# Side-chain swaps in an antibody Fv modelled against a DUF465 protein

The target was a DUF465 domain-containing protein from Pseudomonadota: MNEAELRKRLELLRTEHRDLDAAIAALTEAGERTGSADQLQIARLKKRKLRLKDQIAIIEDELLPDIIA

The starting Fv, numbered sequentially along each chain, was: VH: EVQLVESGGGLVQPGGSLRLSCAASGFDISDGAMHWVRQAPGKGLEWVASISKNLKKTYYADSVKGRFTISADTSKNTAYLQMNSLRAEDTAVYYCARLSLIEVGGLLEYRWYWGQGTLVTVSS VL: DIQMTQSPSSLSASVGDRVTITCRASQDIGNRLAWYQQKPGKAPKLLIYSATLLKSGVPSRFSGSRSGTDFTLTISSLQPEDFATYYCQQHYSNSPPWTFGQGTKVEIK

Here is the predicted structure of the unmutated complex.
Amino acid sequence: MNEAELRKRLELLRTEHRDLDAAIAALTEAGERTGSADQLQIARLKKRKLRLKDQIAIIEDELLPDIIA
Amino acid sequence: EVQLVESGGGLVQPGGSLRLSCAASGFDISDGAMHWVRQAPGKGLEWVASISKNLKKTYYADSVKGRFTISADTSKNTAYLQMNSLRAEDTAVYYCARLSLIEVGGLLEYRWYWGQGTLVTVSS
Amino acid sequence: DIQMTQSPSSLSASVGDRVTITCRASQDIGNRLAWYQQKPGKAPKLLIYSATLLKSGVPSRFSGSRSGTDFTLTISSLQPEDFATYYCQQHYSNSPPWTFGQGTKVEIK
């Protein structure tokens, strides 16, 4: 993949990660207020978020400039 | 399948020359850096030389600078290590290597590819 | 040049032991450190990339960690197939010099 493709994919993954953060926070907060949290759905979203974090780290590592070494 | 196959090793006298080849398949060598790493008998791994992606820059360990030249031929998809003024301490198994970012099951993963190695022996 | 100081140079252990190997970088290299396993007569095999990320197919008993410029490879419960030499390697940039630690030979006790 070239640098432009990596940067585009990075932005998509960062956006999805932020959206998952917000969704998890909202579901967690709603469950605390109502005493009825969907723990299975929260766990699924957290697992997906962890996979995104790993993918983001790989692309960030690939984009580091040589000269800054 | 990605493969790296080294060749050109052998026995050579001190002061002699030898050219190693690293034939690549399953990827284009200009899309990433290619590396030579050596291992003297019973010793650890030592980076020797690298050629950057798009074949624009070359880099050498101090121990080989001025004596070794890394190059590549995109038409043959092959990297080379020209070794001149060989010394006994250059005796080693020489590996070519490449770090690639590949997709496995929809996810990106770093994969190091190593050849099988080729033995260079420098002795009288 | 970035120097990698790996320790210990060798260790003896029994099956089931927890094994810890360390590398120290002479400067900040971020997460750009890999751990390799090498058996006699074979090319090195990648275990851990980006300091902490396990390559797919590598058993979960292997883990990597980072604290500043100190990096650790841990084998939580040593298995017979884990007797090998281990190397750290920094790849701080896509341009060399890439340097290796001196290696750690893990031997059967």

All structures and outcomes here are computed predictions, and none was measured experimentally.

## VL CDR3 and the surrounding loops

Step 1 combined VH L107→Q in CDR3 with VL N94→V, also in CDR3. The starting baseline had no reliably modelled binding position, so its contacts were unknown. Predicted affinity was lower. The variant could not be placed reliably either, leaving the drop unexplained.

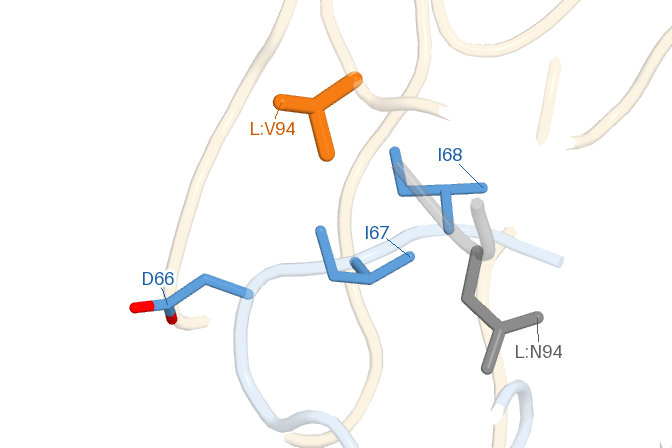
VL N94→V near target D66, I67 and I68, with the old binder overlaid on the new pose (old side chain gray, new orange, target blue). Dashes in these pictures mark polar contacts in a single prediction; a bond that most other predictions lack is treated as absent in the text.

Step 2 tried VL K55→A in CDR2 and VL N94→G. Predicted affinity was essentially unchanged, and the binding position stayed uncertain.

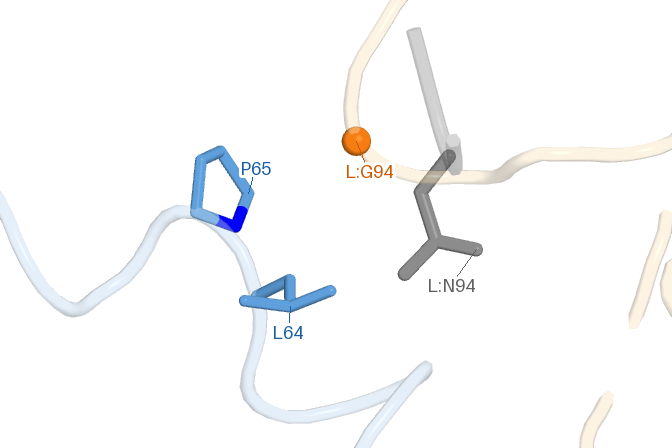
VL N94→G near target L64 and P65, with the old binder overlaid on the new pose.

Step 3 paired VL H91→Y with VL N94→K. Again predicted affinity hardly moved, and no dependable pose emerged.

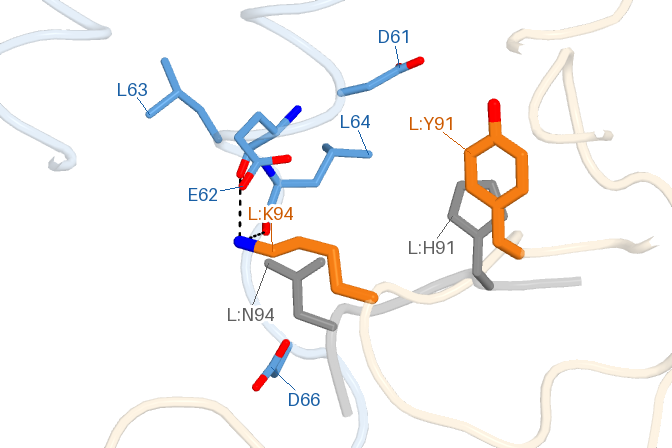
VL N94→K and H91→Y near target D61–L64 and D66.

Step 4 paired VL N94→K with VH A33→Y in CDR1. Predicted affinity was higher, and this became the baseline. A pose was now discernible, with VL K94 against target E62 and VH Y33 grazing target D66. Lysine plausibly suited this acidic stretch, though it had not sufficed in step 3.

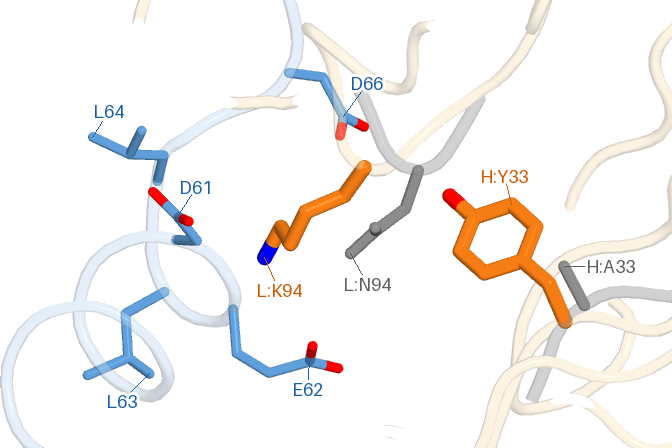
VL N94→K and VH A33→Y near target D61–L64 and D66.

## The loops around target D61 and E62

Step 5 made VL R32→L, S50→A and S95→M, one in each CDR. R32 had formed a salt bridge with target D61 and rested on L64, S50 had brushed D61, and the S95 backbone had hydrogen-bonded to D66. Predicted affinity was lower. The pose became uncertain again, perhaps because leucine could not replace the arginine's charge.

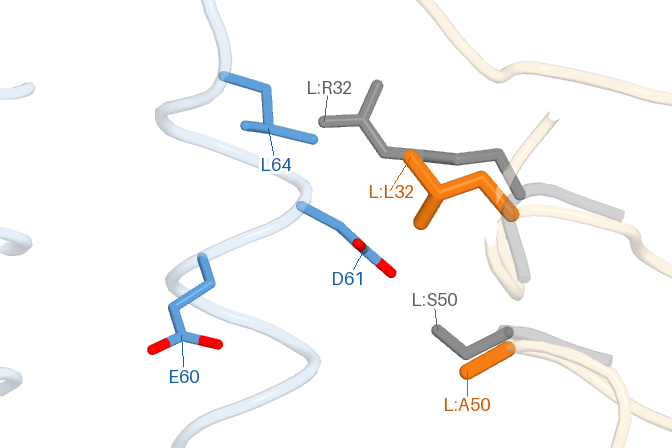
VL R32→L and S50→A near target E60, D61 and L64, with the variant overlaid on the earlier pose.

Step 6 introduced VH N54→G in CDR2, VH L99→K in CDR3 and VL S93→E. Only S93 had held a contact, hydrogen-bonding to the backbone of target I67. The variant had higher predicted affinity and replaced the baseline. That bond disappeared, but VH K99 just reached target E62, VL Y92 met D61, and VL K94 bonded to the D61 backbone. Another positive charge beside these acids may have helped.

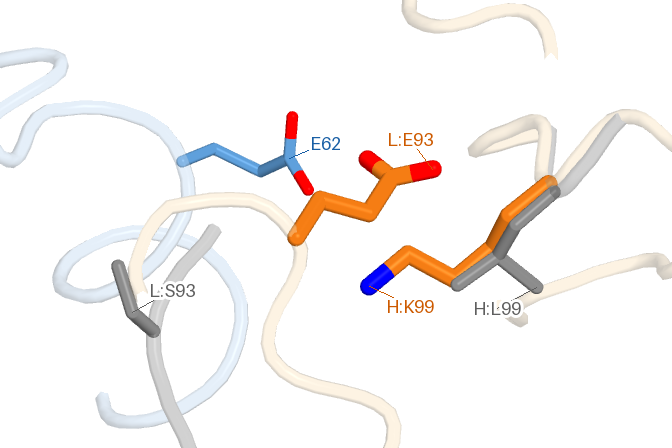
VL S93→E and VH L99→K with target E62, the old binder overlaid on the new pose.

Step 7 swapped VH Y59→L in CDR2 and VH Y110→F in CDR3. Y59 had grazed target D66, while Y110 had lain against I58 and hydrogen-bonded to E62. Lower predicted affinity followed. L59 reached target I68 and F110 kept I58, but the E62 bond went with the hydroxyl, a likely cost. VL K94 also lost its bonds to the target backbone.

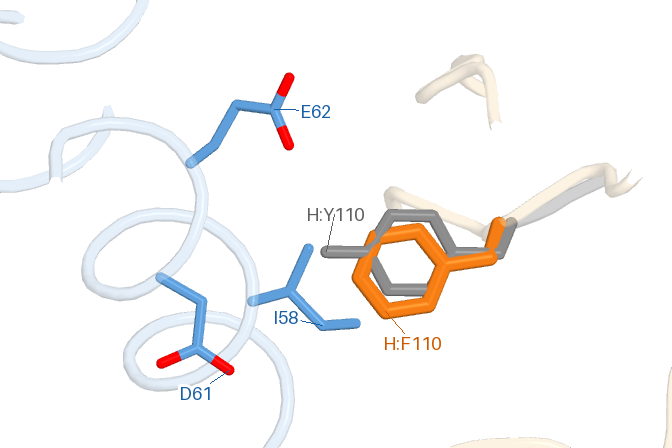
VH Y110→F beside target I58, D61 and E62.

Step 8 made VH D28→T in CDR1 and VL P96→G in CDR3, at positions without persistent target contacts. Predicted affinity was higher, and both swaps were carried forward. Neither new residue engaged the target, but VH Y110 gained hydrogen bonds to target D61 and the E62 backbone, and VH Y33 settled against D66, while some other contacts lapsed. Any benefit was probably indirect, perhaps through a more flexible VL loop.

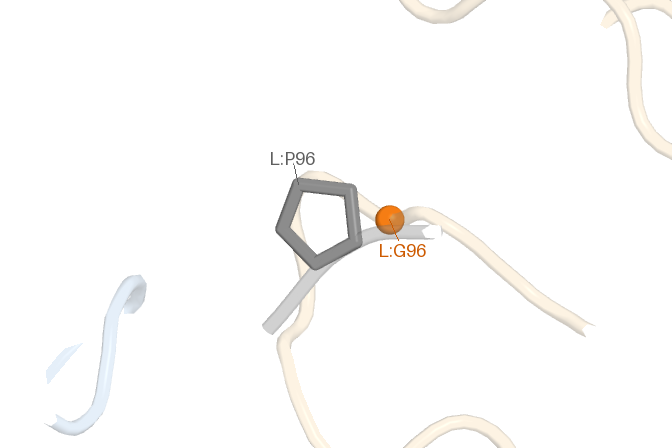
VL P96→G, with the old binder overlaid on the new pose and no target residue close enough to draw.

Step 9 combined VH L107→V, VL R32→K and VL E93→V. VH L107 had rested on target R51 and Q55, VL R32 had paired with D61 and touched L64, and VL E93 had contacted I67. Predicted affinity was much lower. VL K32 kept the salt bridge but lost target L64, VL V93 shifted to A69, and VH V107 only skimmed Q55. Shorter side chains may have left the helix less well covered.

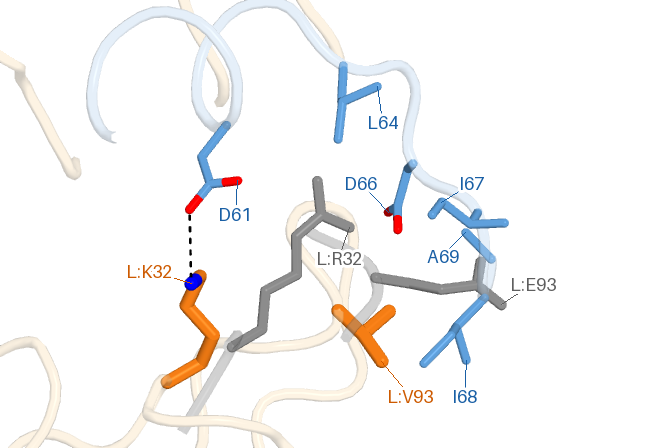
VL R32→K and E93→V near target D61, L64 and D66–A69.

## VH CDR3 and the target helices

Step 10 tested VH L101→V and VH E103→Q. L101 had leaned on target E62, and E103 had formed a salt bridge with R9. The pair gave much lower predicted affinity. V101 actually gained contacts with target M1, L6 and I58, but Q103 offered R9 only a neutral hydrogen bond, and VH Y110 lost its bond to the E62 side chain. These polar losses may have outweighed the extra packing.

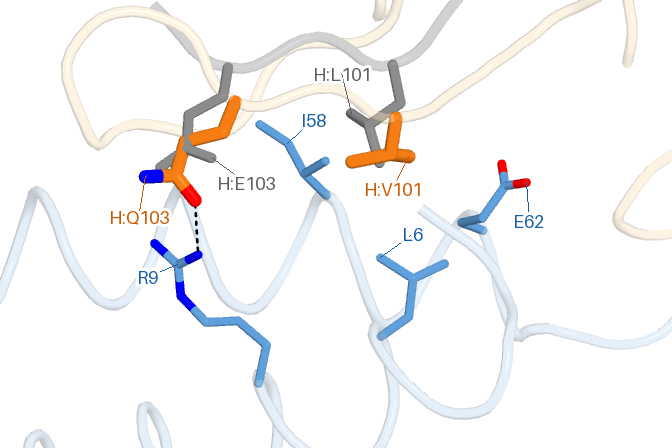
VH L101→V and E103→Q near target L6, R9, I58 and E62.

Step 11 made VH K56→V in CDR2, with VH R111→E and W112→F in CDR3. None of these positions had steadily touched the target. Predicted affinity came out higher, making this the baseline. The new residues also stayed clear of the target, so contacts did not explain the gain.

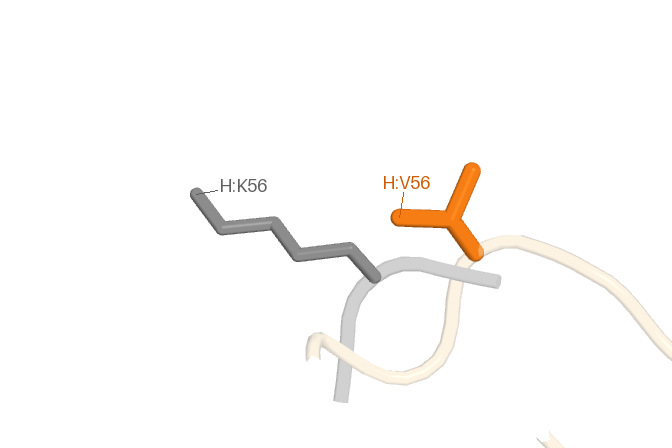
VH K56→V, with no target residue close enough to draw.

Step 12 placed tyrosines through VH L108→Y and VL R32→Y. L108 had nestled against target R9 and I59, its backbone bonded to Q55. R32 had held target D61 by both side chain and backbone. Predicted affinity was far lower. Y108 kept its contacts and added target M1 and L6, whereas Y32 hydrogen-bonded to D61 without a salt bridge. VH Y110 and VL K94 lost bonds to target E62, suggesting that the rings disturbed the polar network.

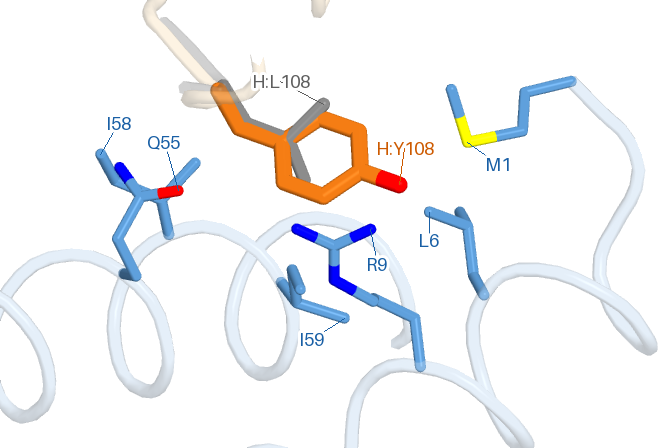
VH L108→Y among target M1, L6, R9, Q55, I58 and I59.

Step 13 combined VH L108→K, at the same site, with VL L53→W in CDR2, where leucine had covered target D54 and I58. This too yielded much lower predicted affinity. K108 brought a positive charge close to target R9, probably causing repulsion, and W53 lost I58. The salt bridge between VH K99 and target D61 also vanished.

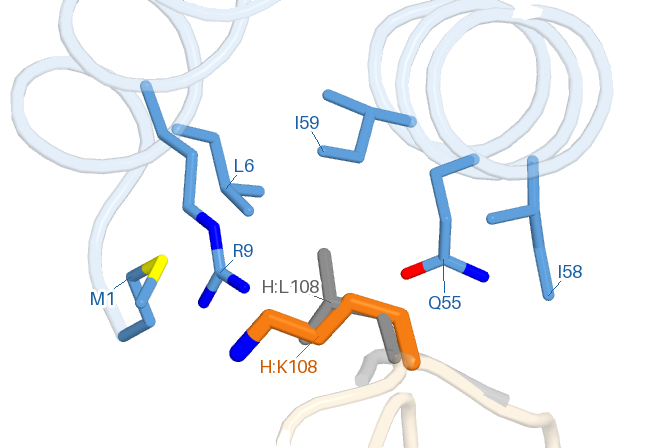
VH L108→K among target M1, L6, R9, Q55, I58 and I59.

## The acidic patch and the target's C-terminal tail

Step 14 made VH Y33→R, VH Y110→H and VL L53→M. Y33 had hydrogen-bonded to target D66, Y110 had bonded to D61 and E62, and both Y110 and L53 had touched I58. Predicted affinity was far lower. R33 formed a salt bridge with target D66, but H110 retained only I58, and M53 disengaged. As in step 7, losing the tyrosine's hydrogen bonding was a plausible cause.

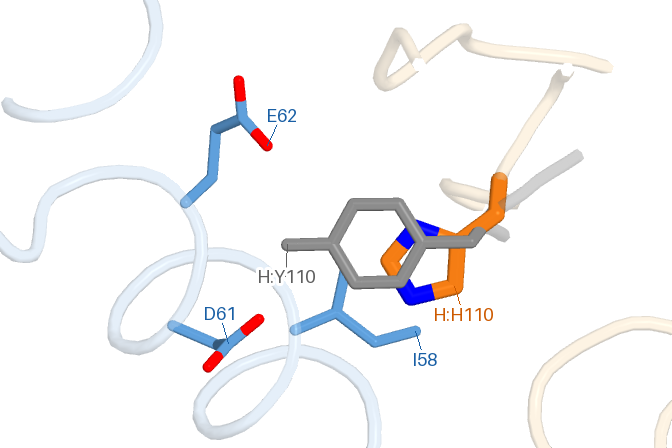
VH Y110→H beside target I58, D61 and E62.

Step 15 tried VH V56→D, VL E93→I and VL K94→G. V56 had been clear of the target, E93 had brushed target D66–I68, and K94 had bonded to the E62 and L64 backbone while resting on D66. Predicted affinity stayed about level, and the baseline was kept. VH D56 and VL G94 made no lasting contact, while VL I93 lay against target I67 and A69. That hydrophobic packing may have offset the lysine's loss.

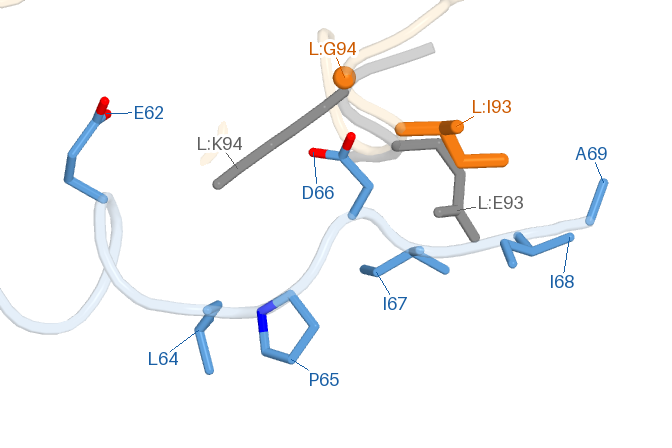
VL K94→G and E93→I near target E62 and L64–A69.

Step 16 paired VL R32→H with VL K94→L, replacing the partners of target D61 and of the E62 and L64 backbone. Predicted affinity was lower. H32 hydrogen-bonded to D61 without a salt bridge, and L94 kept only its contact with D66. Since K94 had been replaceable in step 15, the arginine's loss seemed the likelier cause.

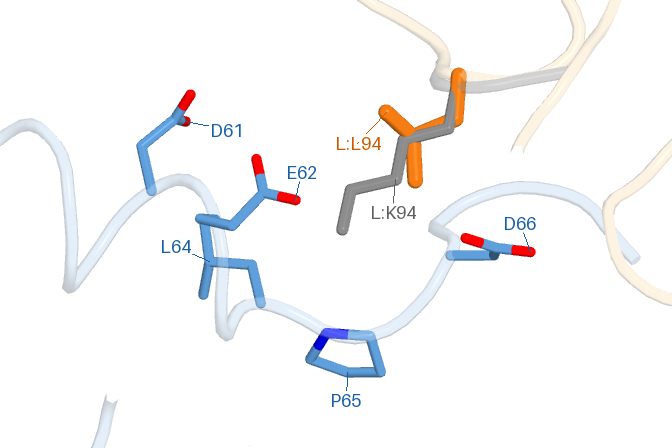
VL K94→L near target D61, E62 and L64–D66.

## The interface as a whole

The best design came from step 11 and carried the swaps of steps 4, 6, 8 and 11. Its predicted affinity was much higher than the start's, and its interface was modelled with moderate confidence.

Its sequence was: VH: EVQLVESGGGLVQPGGSLRLSCAASGFTISDGYMHWVRQAPGKGLEWVASISKGLVKTYYADSVKGRFTISADTSKNTAYLQMNSLRAEDTAVYYCARKSLIEVGGLLEYEFYWGQGTLVTVSS VL: DIQMTQSPSSLSASVGDRVTITCRASQDIGNRLAWYQQKPGKAPKLLIYSATLLKSGVPSRFSGSRSGTDFTLTISSLQPEDFATYYCQQHYEKSGPWTFGQGTKVEIK

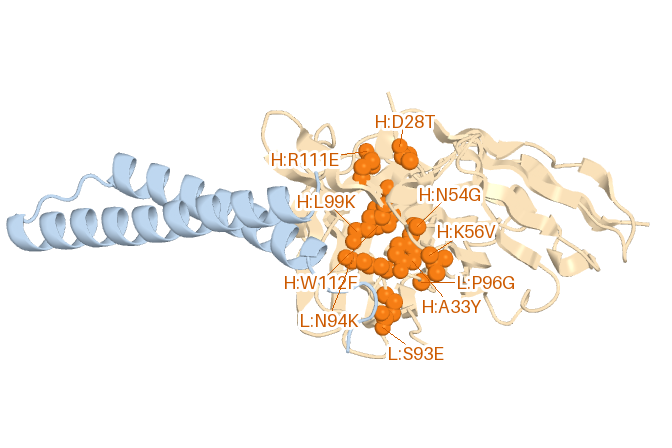
The final complex, with the target pale blue, the binder pale orange and side chains that differ from the start as orange spheres.

Because swaps always came in groups, individual preferences remained inferences. The predictions favored positive charge and hydrogen-bond donors along the target's acidic stretch: VL R32 and VH K99 at D61, VH Y110 at D61 and E62, and VH Y33 and K53 at D66. VL K94 bonded to the nearby target backbone but appeared more replaceable.

On the helices, they favored an acid at VH 103 opposite target R9, and leucines for packing: VH L101 at target L6, VH L107 at R51 and Q55, VH L108 at R9 and I59, and VL L53 at D54 and I58.

They disfavored variants that replaced VL R32, even with lysine, removed the VH Y110 hydroxyl, neutralized VH E103, put positive charge beside target R9, or exchanged those leucines. Extra contacts alone did not ensure higher predicted affinity.